# A helical minibinder against a DUF4911 protein

The surface this binder covers is mostly helical, a patch of nonpolar side chains bordered by charged ones. It belongs to a DUF4911 domain-containing protein from Desulfovibrionaceae.

Target sequence: MAKKRTRKPRPPLPAPSWSSMLYARIDKKYIGMFRFLLEAQDNLGYASVVDNYECILKITFSPHQEREMRAFLKGMQTTIPFEVFERPAT

Starting binder, 87 residues: SFEEAAQRLHLLQKNLAALFHELLSEKEQEKVFEAMNKAYEGDGRPDTRAKTIRFIRRMKKAVRDFVEEHLTSPETKAQFLNVLDSH

Predicted starting complex, target first:
């Protein structure tokens, strides 16, 4: 019996229940301000550019500080226009 | 060491953020962040001592250029230059 169940992509990682990263879509002109203000916080996290063409930053932080990071981002959204999401769009 | 350079960068960022908030108008803040945006192009987050020192230098140059071009108060300029020269 040819069994051939192919292609069953099982994600190699379980979906994290405690994420150490989030993503932001942000206009290039605000990237410096965003990173500067985030990095000026005491031990909260940092941002790196994922793609210059897509204007996407990756926000990296300790899983233990997820609540604090999300509160910081929500506060910063009142000043800088950007969108937060859990996984990059294609 | 990298840890010492990373601490210098963090302290510089904290001290500059305080000066931006205390001494700059909203329009001046927009201009300084536009100038600093160039310091964040290219290398991403520095992860070595050498990269961190280069990043500090780029940030200090961007802020120094802003201070010389856009600020007129000698007292305000002196406060910025003191922070830049201390780090």
């Amino acid at each position: 019996m040819a069994k051939k169940r192919t292609r069953k992509p099982r994600p190699p990682l379980p979906a994290p229940s405690w994420s150490s990263m989030l993503y932001a879509r942000i206009d290039k002109k605000y990237i410096g301000m965003f990173r500067f203000l985030l990095e000026a916080q005491d031990n909260l996290g940092y941002a790196s550019v994922v793609d210059n063409y897509e204007c996407i930053l990756k926000i990296t932080f300790s899983p233990h500080q997820e609540r604090e990071m999300r509160a910081f981002l929500k506060g910063m959204q009142t000043t800088i226009p950007f969108e937060v999401f859990e996984r990059p769009a294609t | 060491s990298f840890e010492e350079a990373a601490q210098r960068l963090h302290l510089l960022q904290k001290n500059l953020a305080a000066l931006f908030h205390e001494l700059l108008s909203e329009k001046e803040q927009e201009k300084v962040f536009e100038a600093m945006n160039k310091a964040y192009e290219g290398d991403g987050r520095p992860d070595t001592r050498a990269k961190t020192i280069r990043f500090i230098r780029r940030m200090k140059k961007a802020v120094r250029d802003f201070v010389e071009e856009h600020l007129t108060s000698p007292e305000t300029k002196a406060q910025f230059l003191n922070v830049l020269d201390s780090h």

Every structure and outcome here is a computed view of the interface, with nothing measured in a lab. Each step makes replacements in the incumbent, the best binder so far, and they carry forward only if the variant ranks higher.

## Helix 1 and the target's helical face

Binder Gln13 lies against target Phe36 and Ala40 and hydrogen-bonds to Glu39. Would changing glutamine 13 to tyrosine make any difference to binding? Yes, it is predicted to be weaker. The variant has no reliable placement, but a rigid ring plausibly cannot reproduce glutamine's hydrogen bond.

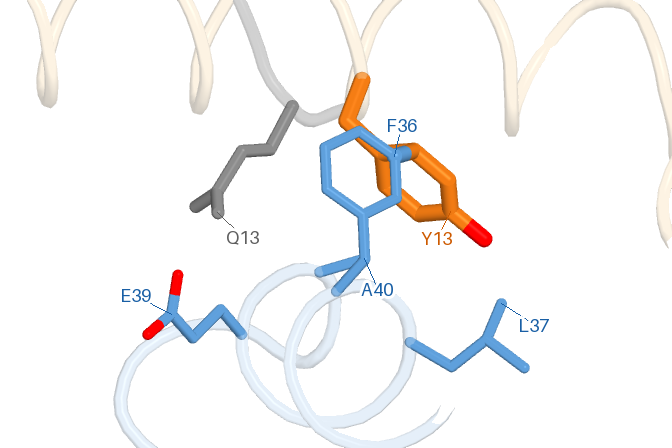
Glutamine 13 to tyrosine, with the old side chain gray, the new one orange, and target Phe36, Glu39 and Ala40 blue. These views use one predicted model apiece and draw its polar contacts as dashes; the text follows the consensus of the predictions, so the two can differ.

Binder Ala17 rests on target Phe36. Does alanine 17 to phenylalanine favor binding or disfavor it? It strongly disfavors it in the prediction. No clear binding geometry emerges, perhaps because a ring cannot fit where a methyl group sits.

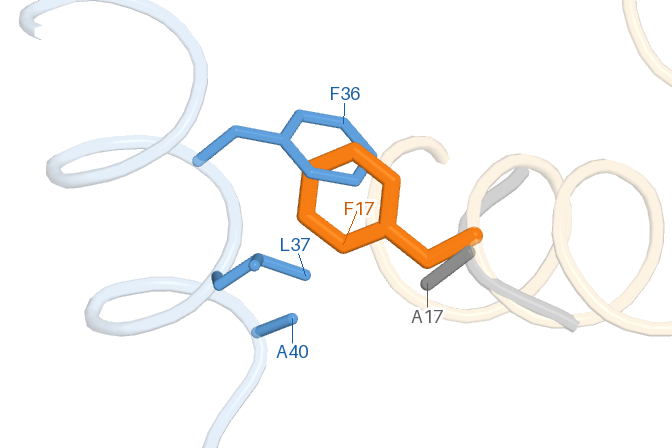
Alanine 17 to phenylalanine, overlaid on the earlier pose near target Phe36, Leu37 and Ala40.

Would the binder bind better or worse after changing glutamine 13 to asparagine, at the hydrogen bond to target Glu39? Worse, the prediction suggests. The new contacts are uncertain, but an amide on a shorter stalk may not reach its partner.

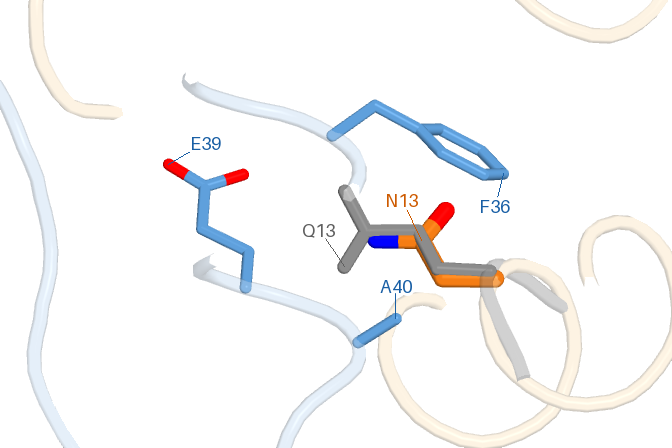
Glutamine 13 to asparagine, overlaid near target Phe36, Glu39 and Ala40.

## The central patch and its charged rim

Binder Tyr40, on helix 2, covers target Gly32, Arg35 and Phe36. Does the tyrosine 40 to leucine variant hold on as well as before? No, its predicted hold is weaker. Its placement is unresolved, though a branched side chain probably covers this surface less well than a flat ring.

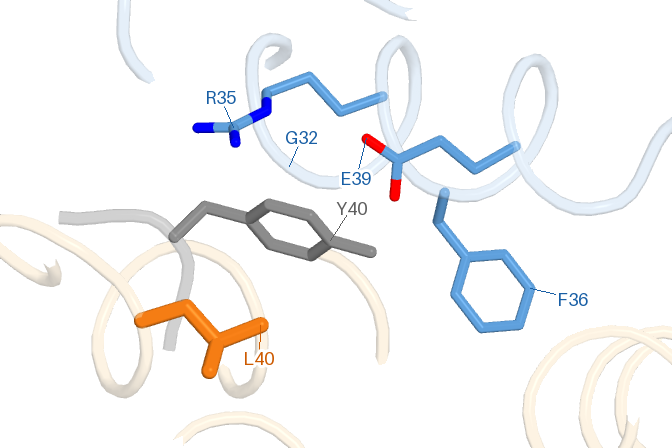
Tyrosine 40 to leucine, overlaid near target Gly32, Arg35 and Phe36.

Binder His10, on helix 1, touches target Ala40 and hydrogen-bonds to Asp42 and the backbone of Glu39. Can the histidine 10 to lysine variant out-bind the incumbent? No, it is predicted to fall short, with no dependable pose. Positive charge near these acids seems a poor substitute for histidine's hydrogen-bonding geometry.

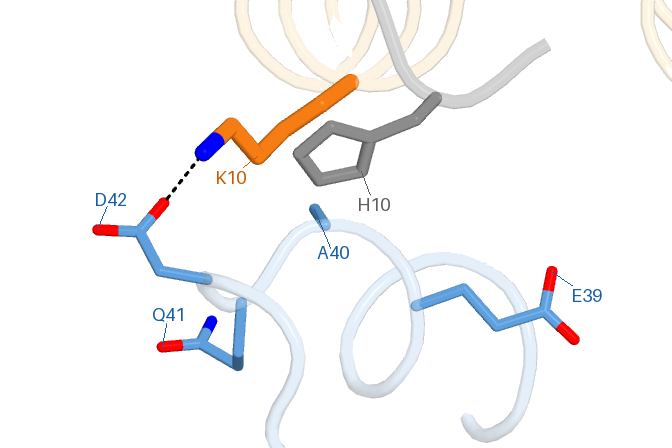
Histidine 10 to lysine, beside target Glu39, Ala40 and Asp42.

While binder His10 bonds to the rim, Met36 on helix 2 leans on target Phe36. Would histidine 10 to valine with methionine 36 to lysine alter binding? Yes, predicted binding is far weaker, and the complex is poorly defined. Lost hydrogen bonds and a charge in a nonpolar patch could each contribute, and their effects cannot be separated.

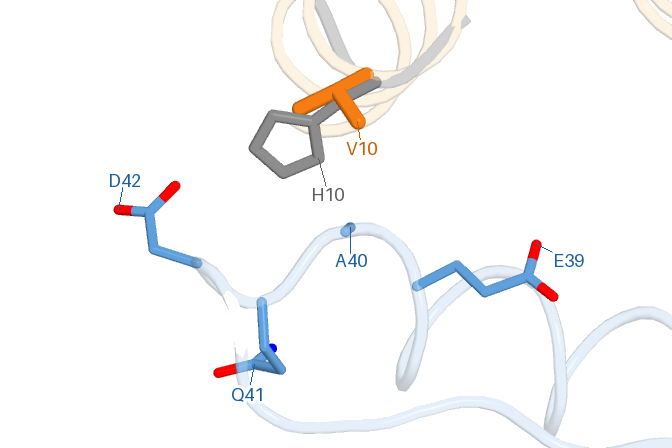
Histidine 10 to valine, overlaid near target Glu39, Ala40 and Asp42.

Does histidine 10 to tyrosine, at the same contacts with target Glu39, Ala40 and Asp42, help binding or hinder it? It is predicted to hinder it. No trustworthy contacts emerge, but the larger ring probably puts its polar group in the wrong place.

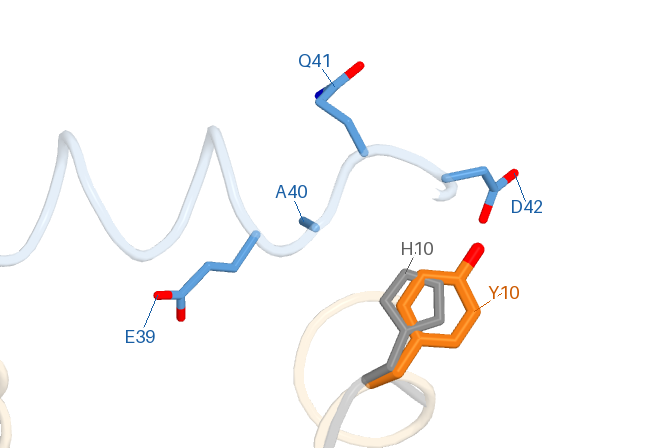
Histidine 10 to tyrosine, overlaid near target Glu39, Ala40 and Asp42.

## The loop beside the target's strand

Arg45, in a binder loop, lies against Tyr46 on a target strand. Would binding be better or worse after arginine 45 to isoleucine? Worse, as modelled, and the binder's position is unclear. A short, branched side chain may lack arginine's reach to the ring.

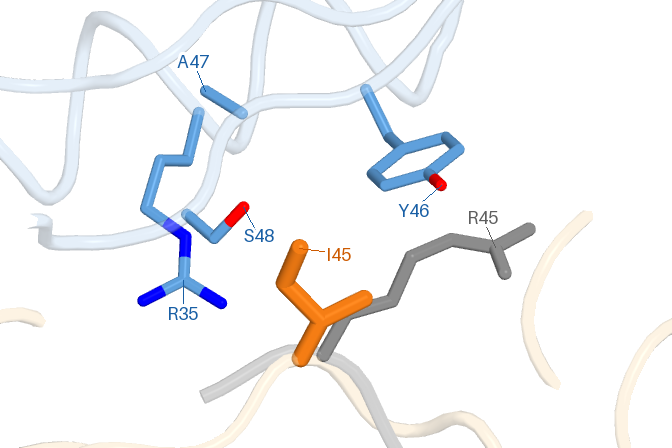
Arginine 45 to isoleucine, overlaid near target Arg35 and Tyr46.

Binder Ala17 and Arg45 meet target Phe36 and Tyr46, respectively. Does a variant with alanine 17 to valine and arginine 45 to leucine keep its grip? No, it is expected to hold less well. No settled arrangement appears, and crowding at 17, lost reach at 45 or both could be responsible.

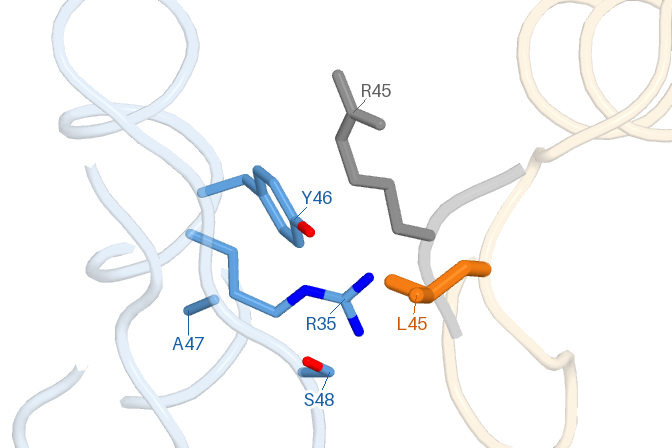
Arginine 45 to leucine, overlaid near target Arg35 and Tyr46.

## Around the acidic edge

Binder Tyr40 spans target Gly32, Arg35 and Phe36. Can the tyrosine 40 to glutamate variant beat the incumbent? No, its predicted binding falls far short. Its contacts cannot be assigned, but it likely loses aromatic packing while bringing negative charge near target Glu39.

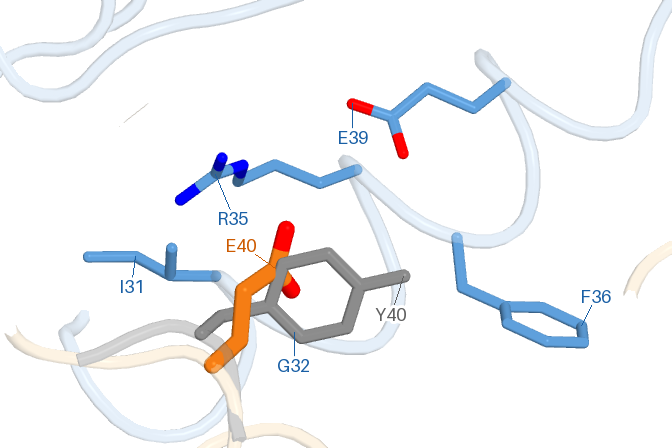
Tyrosine 40 to glutamate, overlaid near target Gly32, Arg35, Phe36 and Glu39.

Binder Lys14, on helix 1, touches target Ala40 and forms a salt bridge with Asp42. Would lysine 14 to valine change binding? Yes, it is computed to weaken. The pose is uncertain, but losing the charge pair is a likely cause.

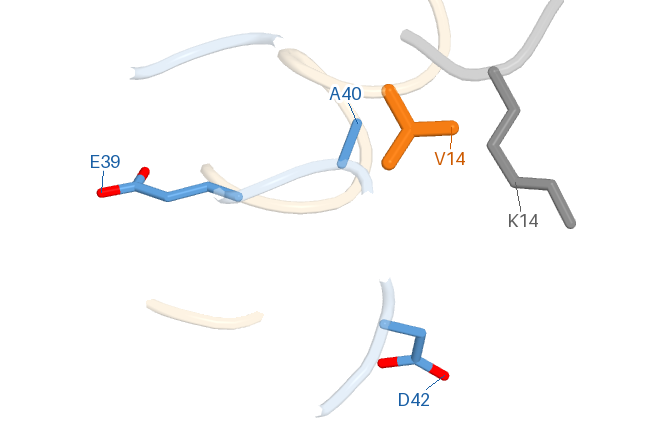
Lysine 14 to valine, beside target Ala40 and Asp42.

Binder Gln13 offers target Glu39 a neutral hydrogen-bond partner. Does glutamine 13 to arginine favor binding or disfavor it? The prediction disfavors it and yields no firm placement. Despite its complementary charge, arginine's broad tip may fit poorly beside target Phe36 and Ala40.

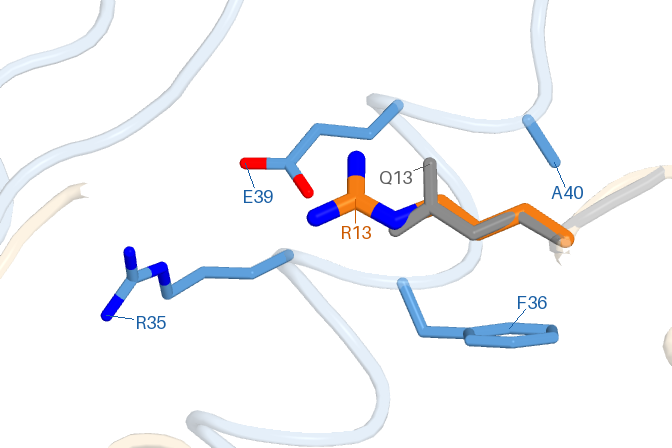
Glutamine 13 to arginine, overlaid near target Phe36, Glu39 and Ala40.

## The nonpolar core and its flank

Binder His21, on helix 1, has no steady target contact, while Phe33, on helix 2, sits against target Met33 and Phe36. Would binding be better or worse after histidine 21 to tyrosine with phenylalanine 33 to isoleucine? Better, by prediction, and both replacements carry forward.

Binder Tyr21 meets target Leu37, and Ile33 nestles among target Tyr30, Met33 and Ile80. Binder Phe20 and Met36 also gain contact with target Met33, and binder Lys14 settles against target Asp42. The smaller isoleucine may let the helices seat more closely, though neither replacement is tested alone.

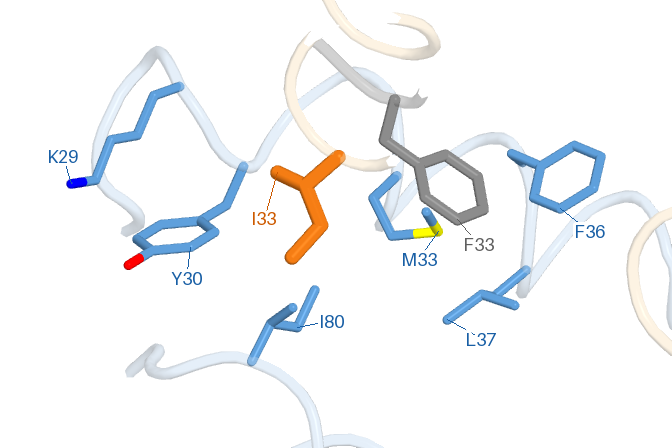
Phenylalanine 33 to isoleucine, among target Tyr30, Met33, Phe36 and Ile80.

Binder Leu16, on helix 1, presses against target Phe36. Does the leucine 16 to glutamate variant hold on as well as the new incumbent? No, its predicted hold is far weaker, with no well-defined complex. Burying a carboxylate against an aromatic ring is probably costly.

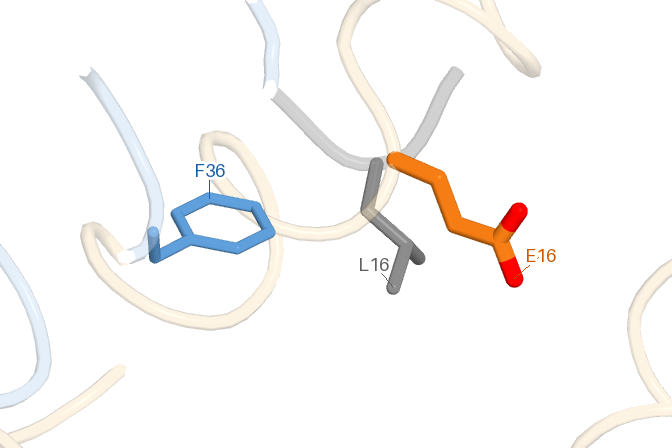
Leucine 16 to glutamate, overlaid near target Phe36.

Binder Tyr21 rests on target Leu37. Can the tyrosine 21 to asparagine variant out-bind the incumbent? Yes, it is predicted to, and it becomes the incumbent. Asn21 makes no lasting target contact, so the contacts do not explain the gain, though the tyrosine's packing appears dispensable.

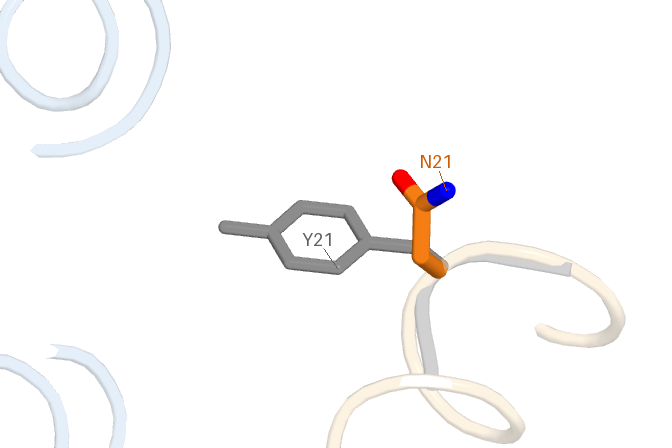
Tyrosine 21 to asparagine, with the old binder overlaid on the new pose and no target residue close enough to draw.

Binder Val32, on helix 2, only grazes target Met33. Would valine 32 to phenylalanine make a difference? Yes, predicted binding is stronger, and the replacement is kept. Phe32 reaches both target Met33 and Phe36, probably filling space that valine leaves open. Nearby, binder Phe20 trades target Phe36 for Thr79, and binder Ile33 renews its contact with target Ile80.

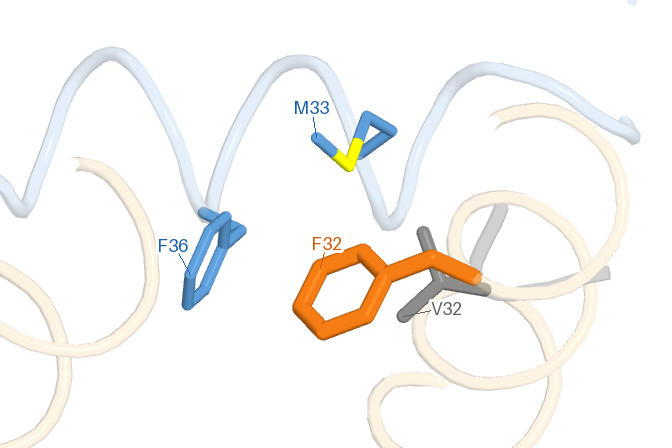
Valine 32 to phenylalanine, beside target Met33 and Phe36.

Binder Met36 now lies across target Met33 and Phe36. Does methionine 36 to asparagine help binding or hinder it? It hinders it, as modelled. Asn36 touches both residues and adds a hydrogen bond to the backbone of target Gly32, while binder Gln13 loses its packing against target Glu39. The new bond apparently does not repay the loss of a longer nonpolar side chain.

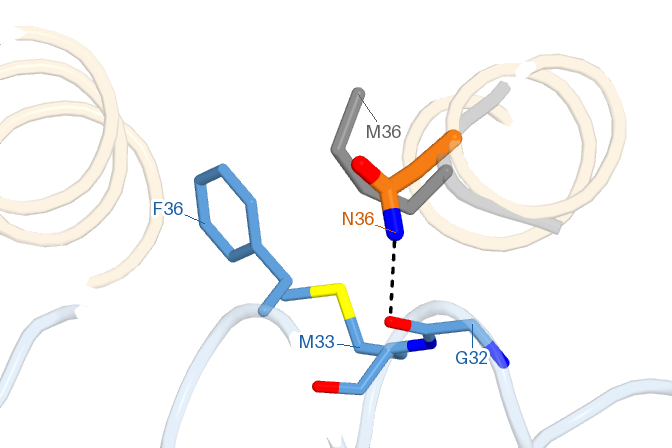
Methionine 36 to asparagine, beside target Gly32, Met33 and Phe36.

## The neighbors of target Glu39

Binder Gln13 contacts target Phe36, Glu39 and Ala40, hydrogen-bonding to the glutamate. Would binding be better or worse after glutamine 13 to lysine? Neither, it is predicted to be similar, so glutamine stays. Lys13 keeps the same neighbors and forms a salt bridge with target Glu39. Its slim, flexible chain may fit where tyrosine and arginine seem too bulky and asparagine too short, although those are tested in the starting binder.

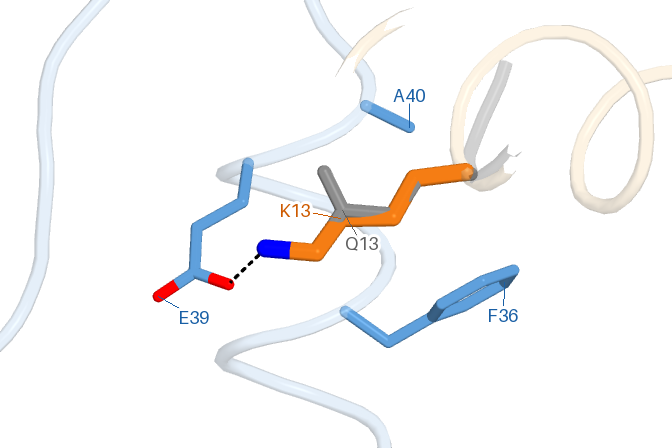
Glutamine 13 to lysine, beside target Phe36, Glu39 and Ala40.

In this incumbent, Tyr40 covers target Gly32, Arg35 and Phe36 and also hydrogen-bonds to Glu39. Does the tyrosine 40 to glutamate variant hold on as well here? No, its predicted hold is far weaker. Glu40 still touches target Gly32 and forms a salt bridge with Arg35, but leaves Phe36 and Glu39.

Elsewhere, binder Arg45 gains a salt bridge with target Glu39, binder Gln13 loses its contacts with that residue, and binder His10 comes off target Ala40. The new charge pairs seem unable to make up for the missing ring and the disturbed rim.

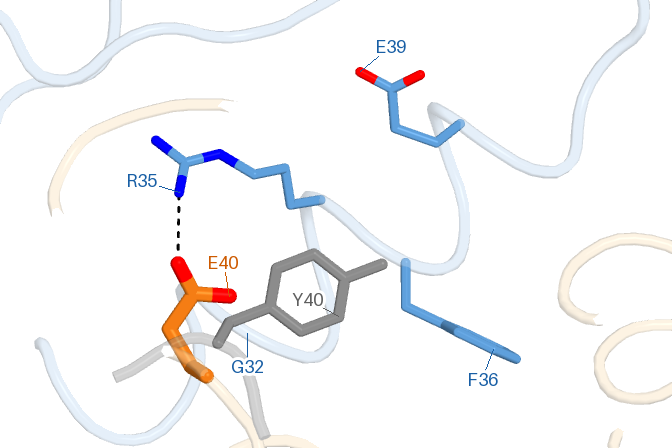
Tyrosine 40 to glutamate, beside target Gly32, Arg35, Phe36 and Glu39.

## The whole interface

The best design carries histidine 21 to asparagine, valine 32 to phenylalanine and phenylalanine 33 to isoleucine. It is predicted to bind far better than the start, through a well-defined interface.

Final binder: SFEEAAQRLHLLQKNLAALFNELLSEKEQEKFIEAMNKAYEGDGRPDTRAKTIRFIRRMKKAVRDFVEEHLTSPETKAQFLNVLDSH

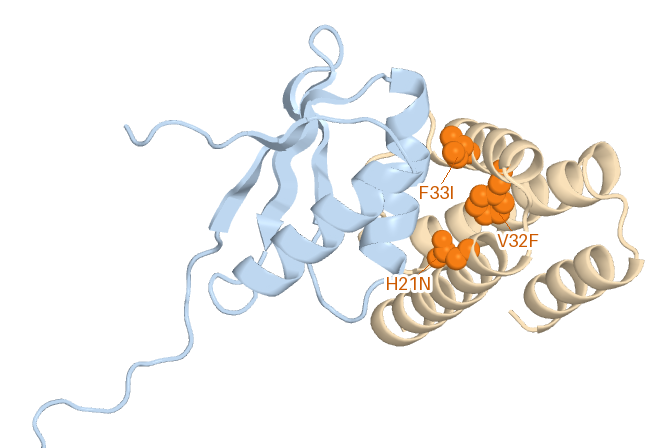
The final complex, with the target pale blue, the binder pale orange and side chains that differ from the start as orange spheres.

The predictions favor a fitted nonpolar cradle around target Met33 and Phe36, built from binder Leu16, Ala17, Phe20, Phe32, Ile33, Met36 and, on helix 3, Met59. Size matters locally: position 17 does best small, 32 gains from a ring, and 36 prefers methionine to a short amide. Isoleucine suits 33, though it is never tested alone, and 21 needs no target contact.

At the binder's rim, they favor histidine at 10, a slender hydrogen-bond donor such as glutamine or lysine at 13, lysine at 14, tyrosine at 40 and arginine at 45. They argue against bulk at 17, negative charge at 16 or 40, and giving up nonpolar packing for an extra hydrogen bond or salt bridge.